We start with an 89-residue minibinder that lays its strands and loops across the strands of its target, a bacterial DUF2380 domain-containing protein. Every structure and change in binding here is predicted, not measured.

Here is the target: MAARWLLPILVLAAGPAAAQTPVAVFPFELADTSGEAAPSSSHDARIALATDHLARKLEQSGRYRPVDLSPLAAEVAATAPRYDCGGCWLEVARKSGAELAVLPAVHKVSTLISTMDLWVADLRSGQYVAHVTGQIRGDTDTAWLRGVDFLVDERLLRQAPP

And here is the starting binder: MKFEPLVKINKELTTSDGRRFRLEGITVFTPDLDGERIAVAFVVDLDDPDDPDLNMIAIDIDTLEVAPAPADFPEEIIEKLKEIIKERY

The predicted pose of the binder on its target:
């Protein structure tokens, strides 16, 4: 009679390491319909700051791996304004080797009110597969960074992964 | 994505139990891949003086599907917003 030594299996639910989906994170864009005169130079730095923060949060989630768009920088720049180009960014994103594109935008609606939107497109189908939106208050670096945190943590990651 | 300027409306909306709201305005945006338009309504709760933030209610103009609303936002106001959007767009 062979004695079966069954150690209590502590099943650490180590599922297979989830493959991170490669994503092309495009630079934030500002669509300003408020009618205010805006200092253009302060927004360039904020755009870079918010874009980098978004990419880092997506990577830290474990779901996404931002691809390096720097080899495509000139083509990416030529797609601006992406919020109003009829999808011209799609072919550029497809060259990146990503499976998804993330299109971030801030819409300054009035002095006090802006919205932030993250659109996620499936690059094979050419269709949007997720969209999250939120209100941000204030026209500051901190307000934009908090908007990114909210949309990633409380909206996008709360949905089933695209 | 195409973003339209805010259209100011300033219409008071009231629930059957007397809660008062004001629709400040609507902005519309259109996703550039499928052409469907989304109305974003900015609504103030007139009976909550301690909440400085506008409520943002996003509604698909064609299907009238509503994105998740803020907690405890009245369904009656959402239905009134759908009617306004249907009439305007």
């Amino acid at each position: 009679m062979a004695a079966r030594w069954l150690l209590p299996i502590l099943v650490l639910a180590a599922g297979p390491a989830a493959a991170q989906t490669p994503v092309a994170v495009f630079p934030f864009e500002l669509a300003d319909t408020s009618g205010e005169a805006a200092p253009s130079s302060s927004h360039d730095a904020r755009i870079a700051l918010a874009t980098d923060h978004l990419a880092r949060k997506l990577e830290q989630s474990g779901r996404y791996r931002p691809v390096d768009l720097s080899p495509l920088a000139a083509e990416v720049a030529a797609t601006a304004p992406r919020y109003d180009c009829g999808g011209c960014w799609l072919e550029v994103a497809r060259k990146s080797g990503a499976e998804l594109a993330v299109l971030p935008a801030v819409h300054k609606v009035s002095t006090l009110i802006s919205t932030m939107d993250l659109w996620v497109a499936d690059l094979r189908s050419g269709q949007y597969v997720a969209h999250v939106t939120g209100q941000i208050r204030g026209d500051t670096d901190t307000a934009w960074l908090r908007g990114v945190d909210f949309l990633v943590d409380e909206r996008l990651l709360r949905q089933a992964p695209p | 994505m195409k973003f339209e300027p805010l259209v100011k409306i300033n219409k008071e909306l009231t629930t059957s139990d007397g809660r008062r709201f004001r629709l400040e305005g609507i902005t519309v945006f259109t996703p550039d891949l499928d052409g469907e338009r989304i109305a974003v309504a900015f609504v103030v709760d007139l009976d909550d003086p301690d909440d400085p933030d506008l409520n943002m209610i996003a509604i698909d103009i064609d299907t009238l599907e509503v994105a998740p609303a803020p907690a405890d936002f009245p369904e009656e106001i959402i239905e009134k917003l759908k009617e306004i959007i249907k009439e305007r767009y």

The binder's Phe3 sits among the target's Ala31, Tyr83, Ala105 and His107, while its Phe42 and Met56 cover the strands around the target's Thr115. From here on, edited residues are the binder's, and the partners they touch are the target's.

The first design changes proline 5 to leucine, in a loop where the proline rests on Thr33. It seems that this variant binds far less strongly than the start, as modelled. No reliable bound structure emerges; perhaps the loop needs proline's rigidity.

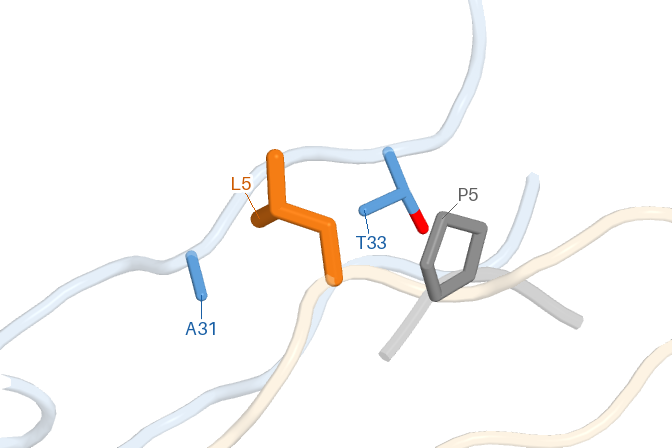
Proline 5 to leucine near the target's Ala31 and Thr33, with the old side chain gray, the new one orange and target residues blue. In every panel, a dashed line is a polar contact in that particular model; the description keeps to bonds found in a majority of the models.

Next comes aspartate 32 to methionine. This loop aspartate hydrogen-bonds to Trp89, Tyr128 and the Gly87 backbone. When methionine is introduced, the predicted complex is much weaker. Its geometry is uncertain, but methionine is probably a poor substitute for those hydrogen bonds.

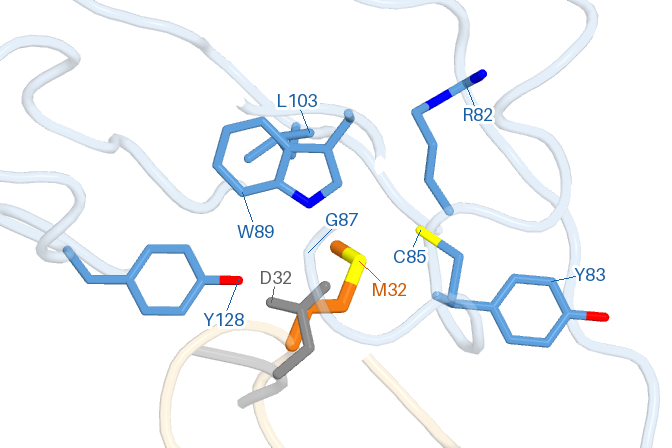
Aspartate 32 to methionine, with the target's Gly87, Trp89 and Tyr128.

Now take phenylalanine 29 to asparagine, on the second strand, where the ring lies against Trp119 and His131. The edit is predicted to strengthen binding. Asn29 hydrogen-bonds to His107, Thr115 and Asp117, suggesting that this patch prefers a polar partner. This becomes our working design, the one we build on.

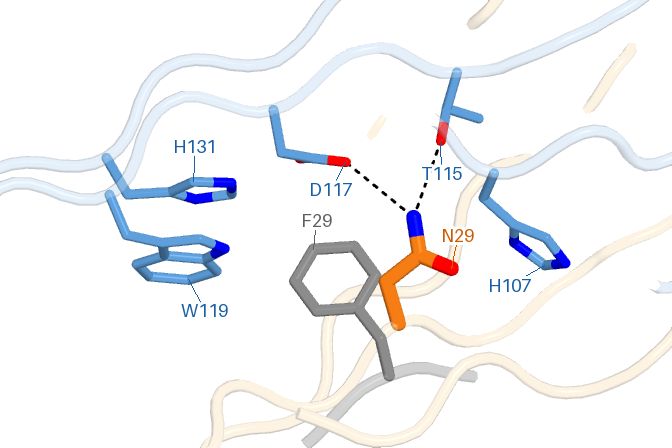
Phenylalanine 29 to asparagine, with the target's His107, Thr115, Asp117, Trp119 and His131.

Two loop edits come together: phenylalanine 3 to valine and leucine 54 to glutamine. Phe3 fills the site we saw earlier; Leu54 touches Ile113 and makes a backbone hydrogen bond to Gln135. In this variant, computed binding is weaker than in the working design. Val3 keeps only His107, and Gln54 merely grazes Arg137. Lost nonpolar packing is a likely cause, though we cannot divide the blame.

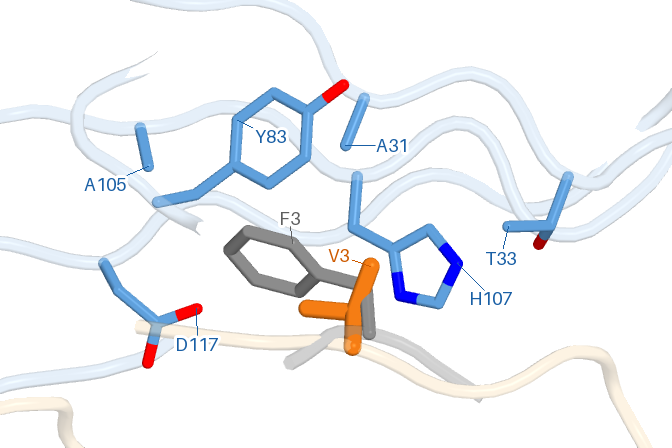
Phenylalanine 3 to valine, with the target's Ala31, Tyr83, Ala105 and His107.

On the third strand, phenylalanine 42 to aspartate replaces a ring lying on Val109 and Ile113. The expected effect is that binding gets much weaker. The binder cannot be placed with confidence, plausibly because burying a charge against these nonpolar residues is costly.

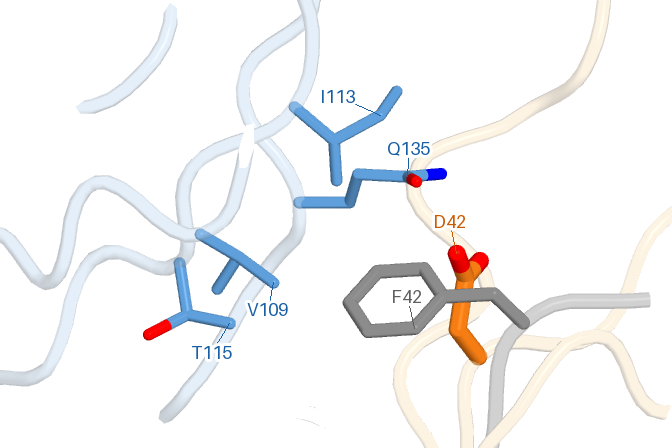
Phenylalanine 42 to aspartate, with the target's Val109, Ile113 and Thr115.

Aspartate 32 to glutamate lengthens a side chain that now hydrogen-bonds to the backbone of Gly86 and Gly87. This variant appears, in the prediction, to bind far less strongly than the working design. Glu32 keeps those bonds and reaches Tyr83 and Asp84, where like charges may repel. Elsewhere, the binder's Asn29 loses its bonds to His107 and Thr115.

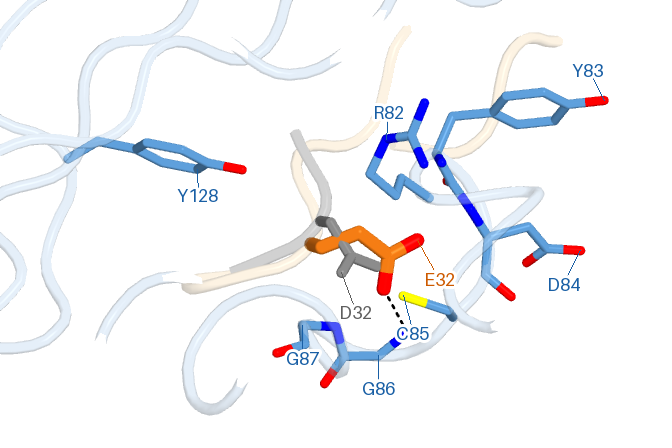
Aspartate 32 to glutamate, with the target's Tyr83, Asp84, Gly86 and Gly87.

Threonine 27 to serine trims a second-strand residue that touches His107 and Val109. With serine in place, the modelled complex is weaker. Ser27 only brushes His107, and the binder's Asn29 loses the same bonds again. Threonine's methyl group probably supplies useful packing.

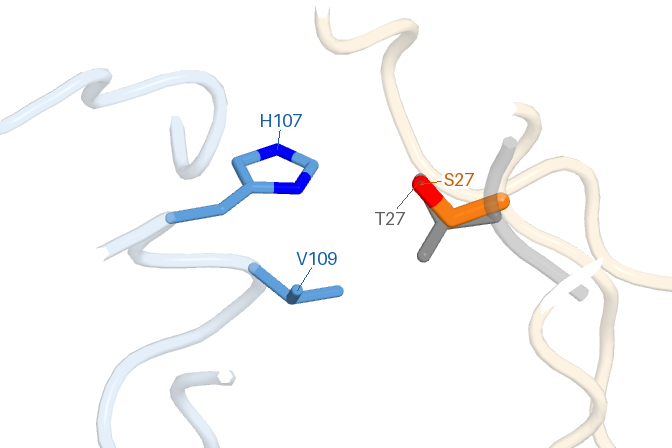
Threonine 27 to serine, with the target's His107 and Val109.

Lysine 2 to valine alters a loop residue that scarcely reaches Tyr83. The edit greatly weakens predicted binding. Valine makes the same faint contact, so the contacts leave this result unexplained.

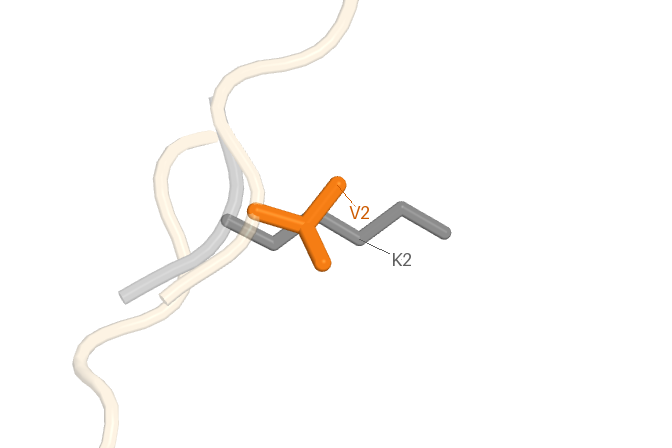
Lysine 2 to valine, with no target residue close enough to draw.

Phenylalanine 42 to isoleucine swaps the ring on Val109 and Ile113 for a branched side chain. In this variant, computed binding is far weaker than in the working design. Ile42 holds Ile113 but loses Val109. Taken with the aspartate result, this suggests that the site needs reach as well as nonpolar character.

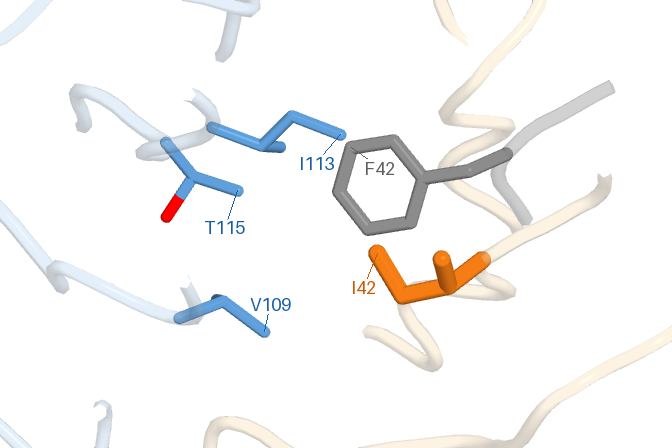
Phenylalanine 42 to isoleucine, with the target's Val109, Ile113 and Thr115.

On the same strand, consider valine 40 to lysine, where valine just skims Thr115. The expected effect is that binding gets stronger. Lys40 forms a salt bridge with Asp117 and hydrogen-bonds to Thr115 and Thr133. Its long, charged side chain apparently suits this polar patch, even though the binder's Asn29 gives up its bonds to His107 and Thr115. Lys40 joins the working design.

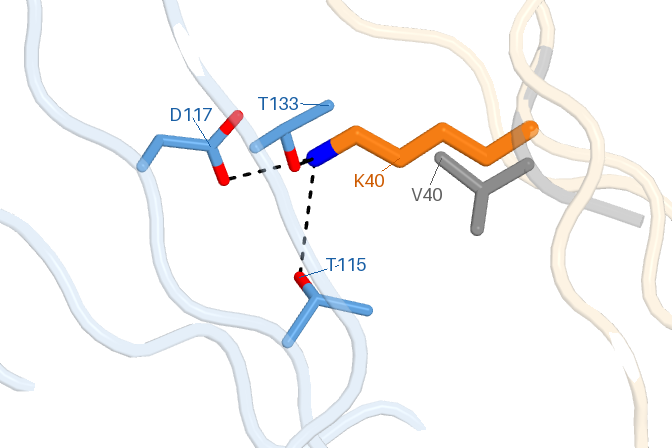
Valine 40 to lysine, with the target's Thr115, Asp117 and Thr133.

Another design pairs two loop edits, leucine 54 to proline and proline 68 to glutamate. Leu54 contacts Ile113 and Gln135, while Pro68 leans on Arg155. It seems from the prediction that this variant binds more strongly than the working design. Pro54 keeps leucine's contacts and adds a backbone hydrogen bond to Arg137, although the binder's Asp53 loses its salt bridge there. Glu68 lies against Thr133 and Phe150 and forms a salt bridge with Arg155. A stiffer loop, the new charge pair or both could be responsible, and we carry both edits forward.

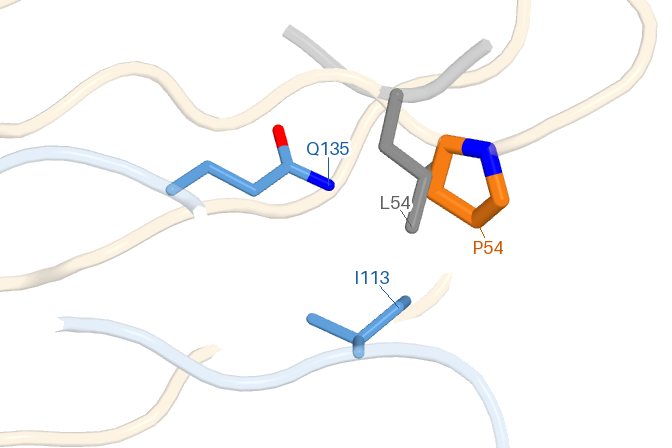
Leucine 54 to proline, with the target's Ile113 and Gln135.

Proline 31 to alanine changes a second-strand residue in marginal contact with Tyr128. When alanine is introduced, the predicted complex is tighter. The alanine settles against Tyr128, as do the binder's Met1 and Asp32. Removing proline's constraint may let the strand sit closer. The working design takes this edit too.

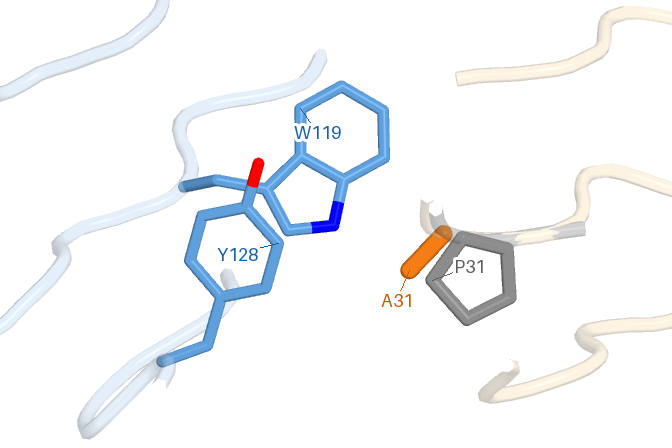
Proline 31 to alanine, with the target's Trp119 and Tyr128.

Glutamate 36 to threonine shortens a third-strand residue that hydrogen-bonds to His131. The edit leaves predicted binding about unchanged. Thr36 rests on Trp119 instead, perhaps an even trade, and we keep glutamate.

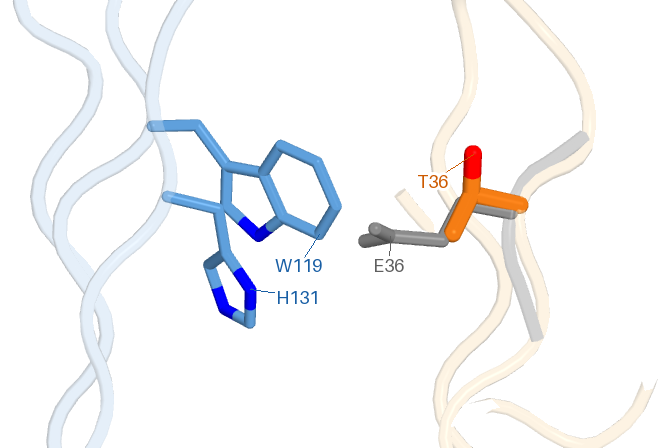
Glutamate 36 to threonine, with the target's Trp119 and His131.

Asparagine 29 to glutamine extends a residue that by now only grazes His107 and Asp117. In this variant, modelled binding is about as strong as in the working design. Gln29 hydrogen-bonds to Asp117 and touches Trp119, which may add little with the binder's Lys40 already engaging Asp117. Asparagine stays.

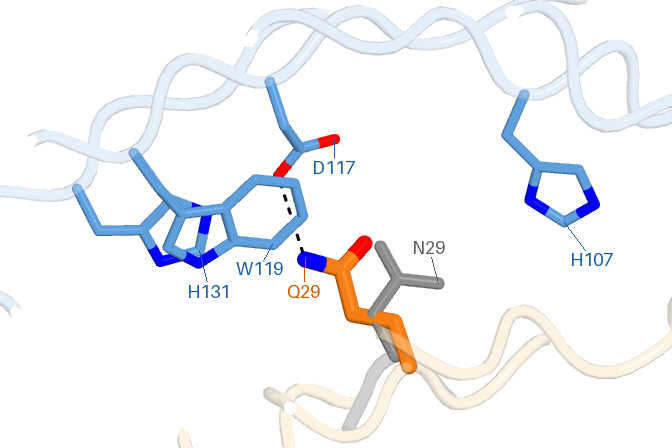
Asparagine 29 to glutamine, with the target's His107, Asp117 and Trp119.

Asparagine 29 to lysine puts a charge at that same lightly engaged position. The expected effect is that binding gets neither clearly stronger nor weaker. Lys29 lies against Tyr83 and Trp119 and hydrogen-bonds to the Tyr83 backbone, but the binder's Met1 loses its contacts with both. Gains and losses may cancel, and asparagine stays again.

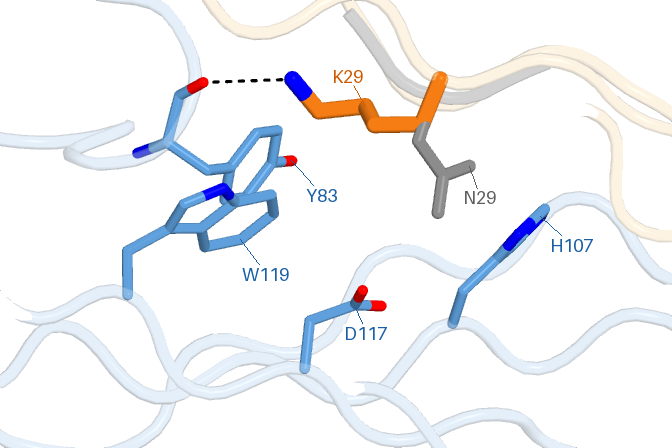
Asparagine 29 to lysine, with the target's Tyr83, His107, Asp117 and Trp119.

So the best design overall carries Asn29, Ala31, Lys40, Pro54 and Glu68. It is predicted to bind far more strongly than the start, with a confidently modelled interface.

Here is its sequence: MKFEPLVKINKELTTSDGRRFRLEGITVNTADLDGERIAKAFVVDLDDPDDPDPNMIAIDIDTLEVAEAPADFPEEIIEKLKEIIKERY

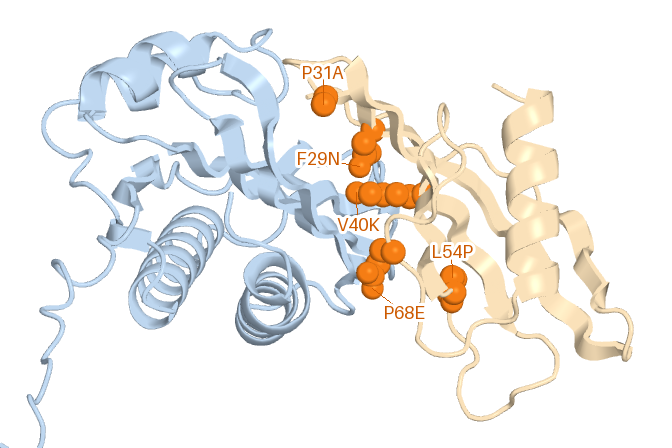
The whole final complex, with the target pale blue, the binder pale orange and side chains that differ from the start as orange spheres.

What, then, does this target want? The predictions favor an aromatic ring at binder position 42, over Val109 and Ile113, and probably another at 3, though that was edited only in a pair. Facing the polar patch around Asp117, they favor lysine at 40 and a polar residue at 29; once Lys40 is present, asparagine, glutamine and lysine serve about equally there. Near Tyr128, they favor a small alanine at 31 and a short, hydrogen-bonding aspartate at 32. Proline at 54 and glutamate at 68 are favored together, while 36 accepts glutamate or threonine.

The predictions argue against aspartate or the shorter reach of isoleucine at 42, longer side chains at 32, and trimming Thr27. They also favor keeping the binder's Pro5 and Lys2, a reminder that a residue with little contact is not necessarily free to change.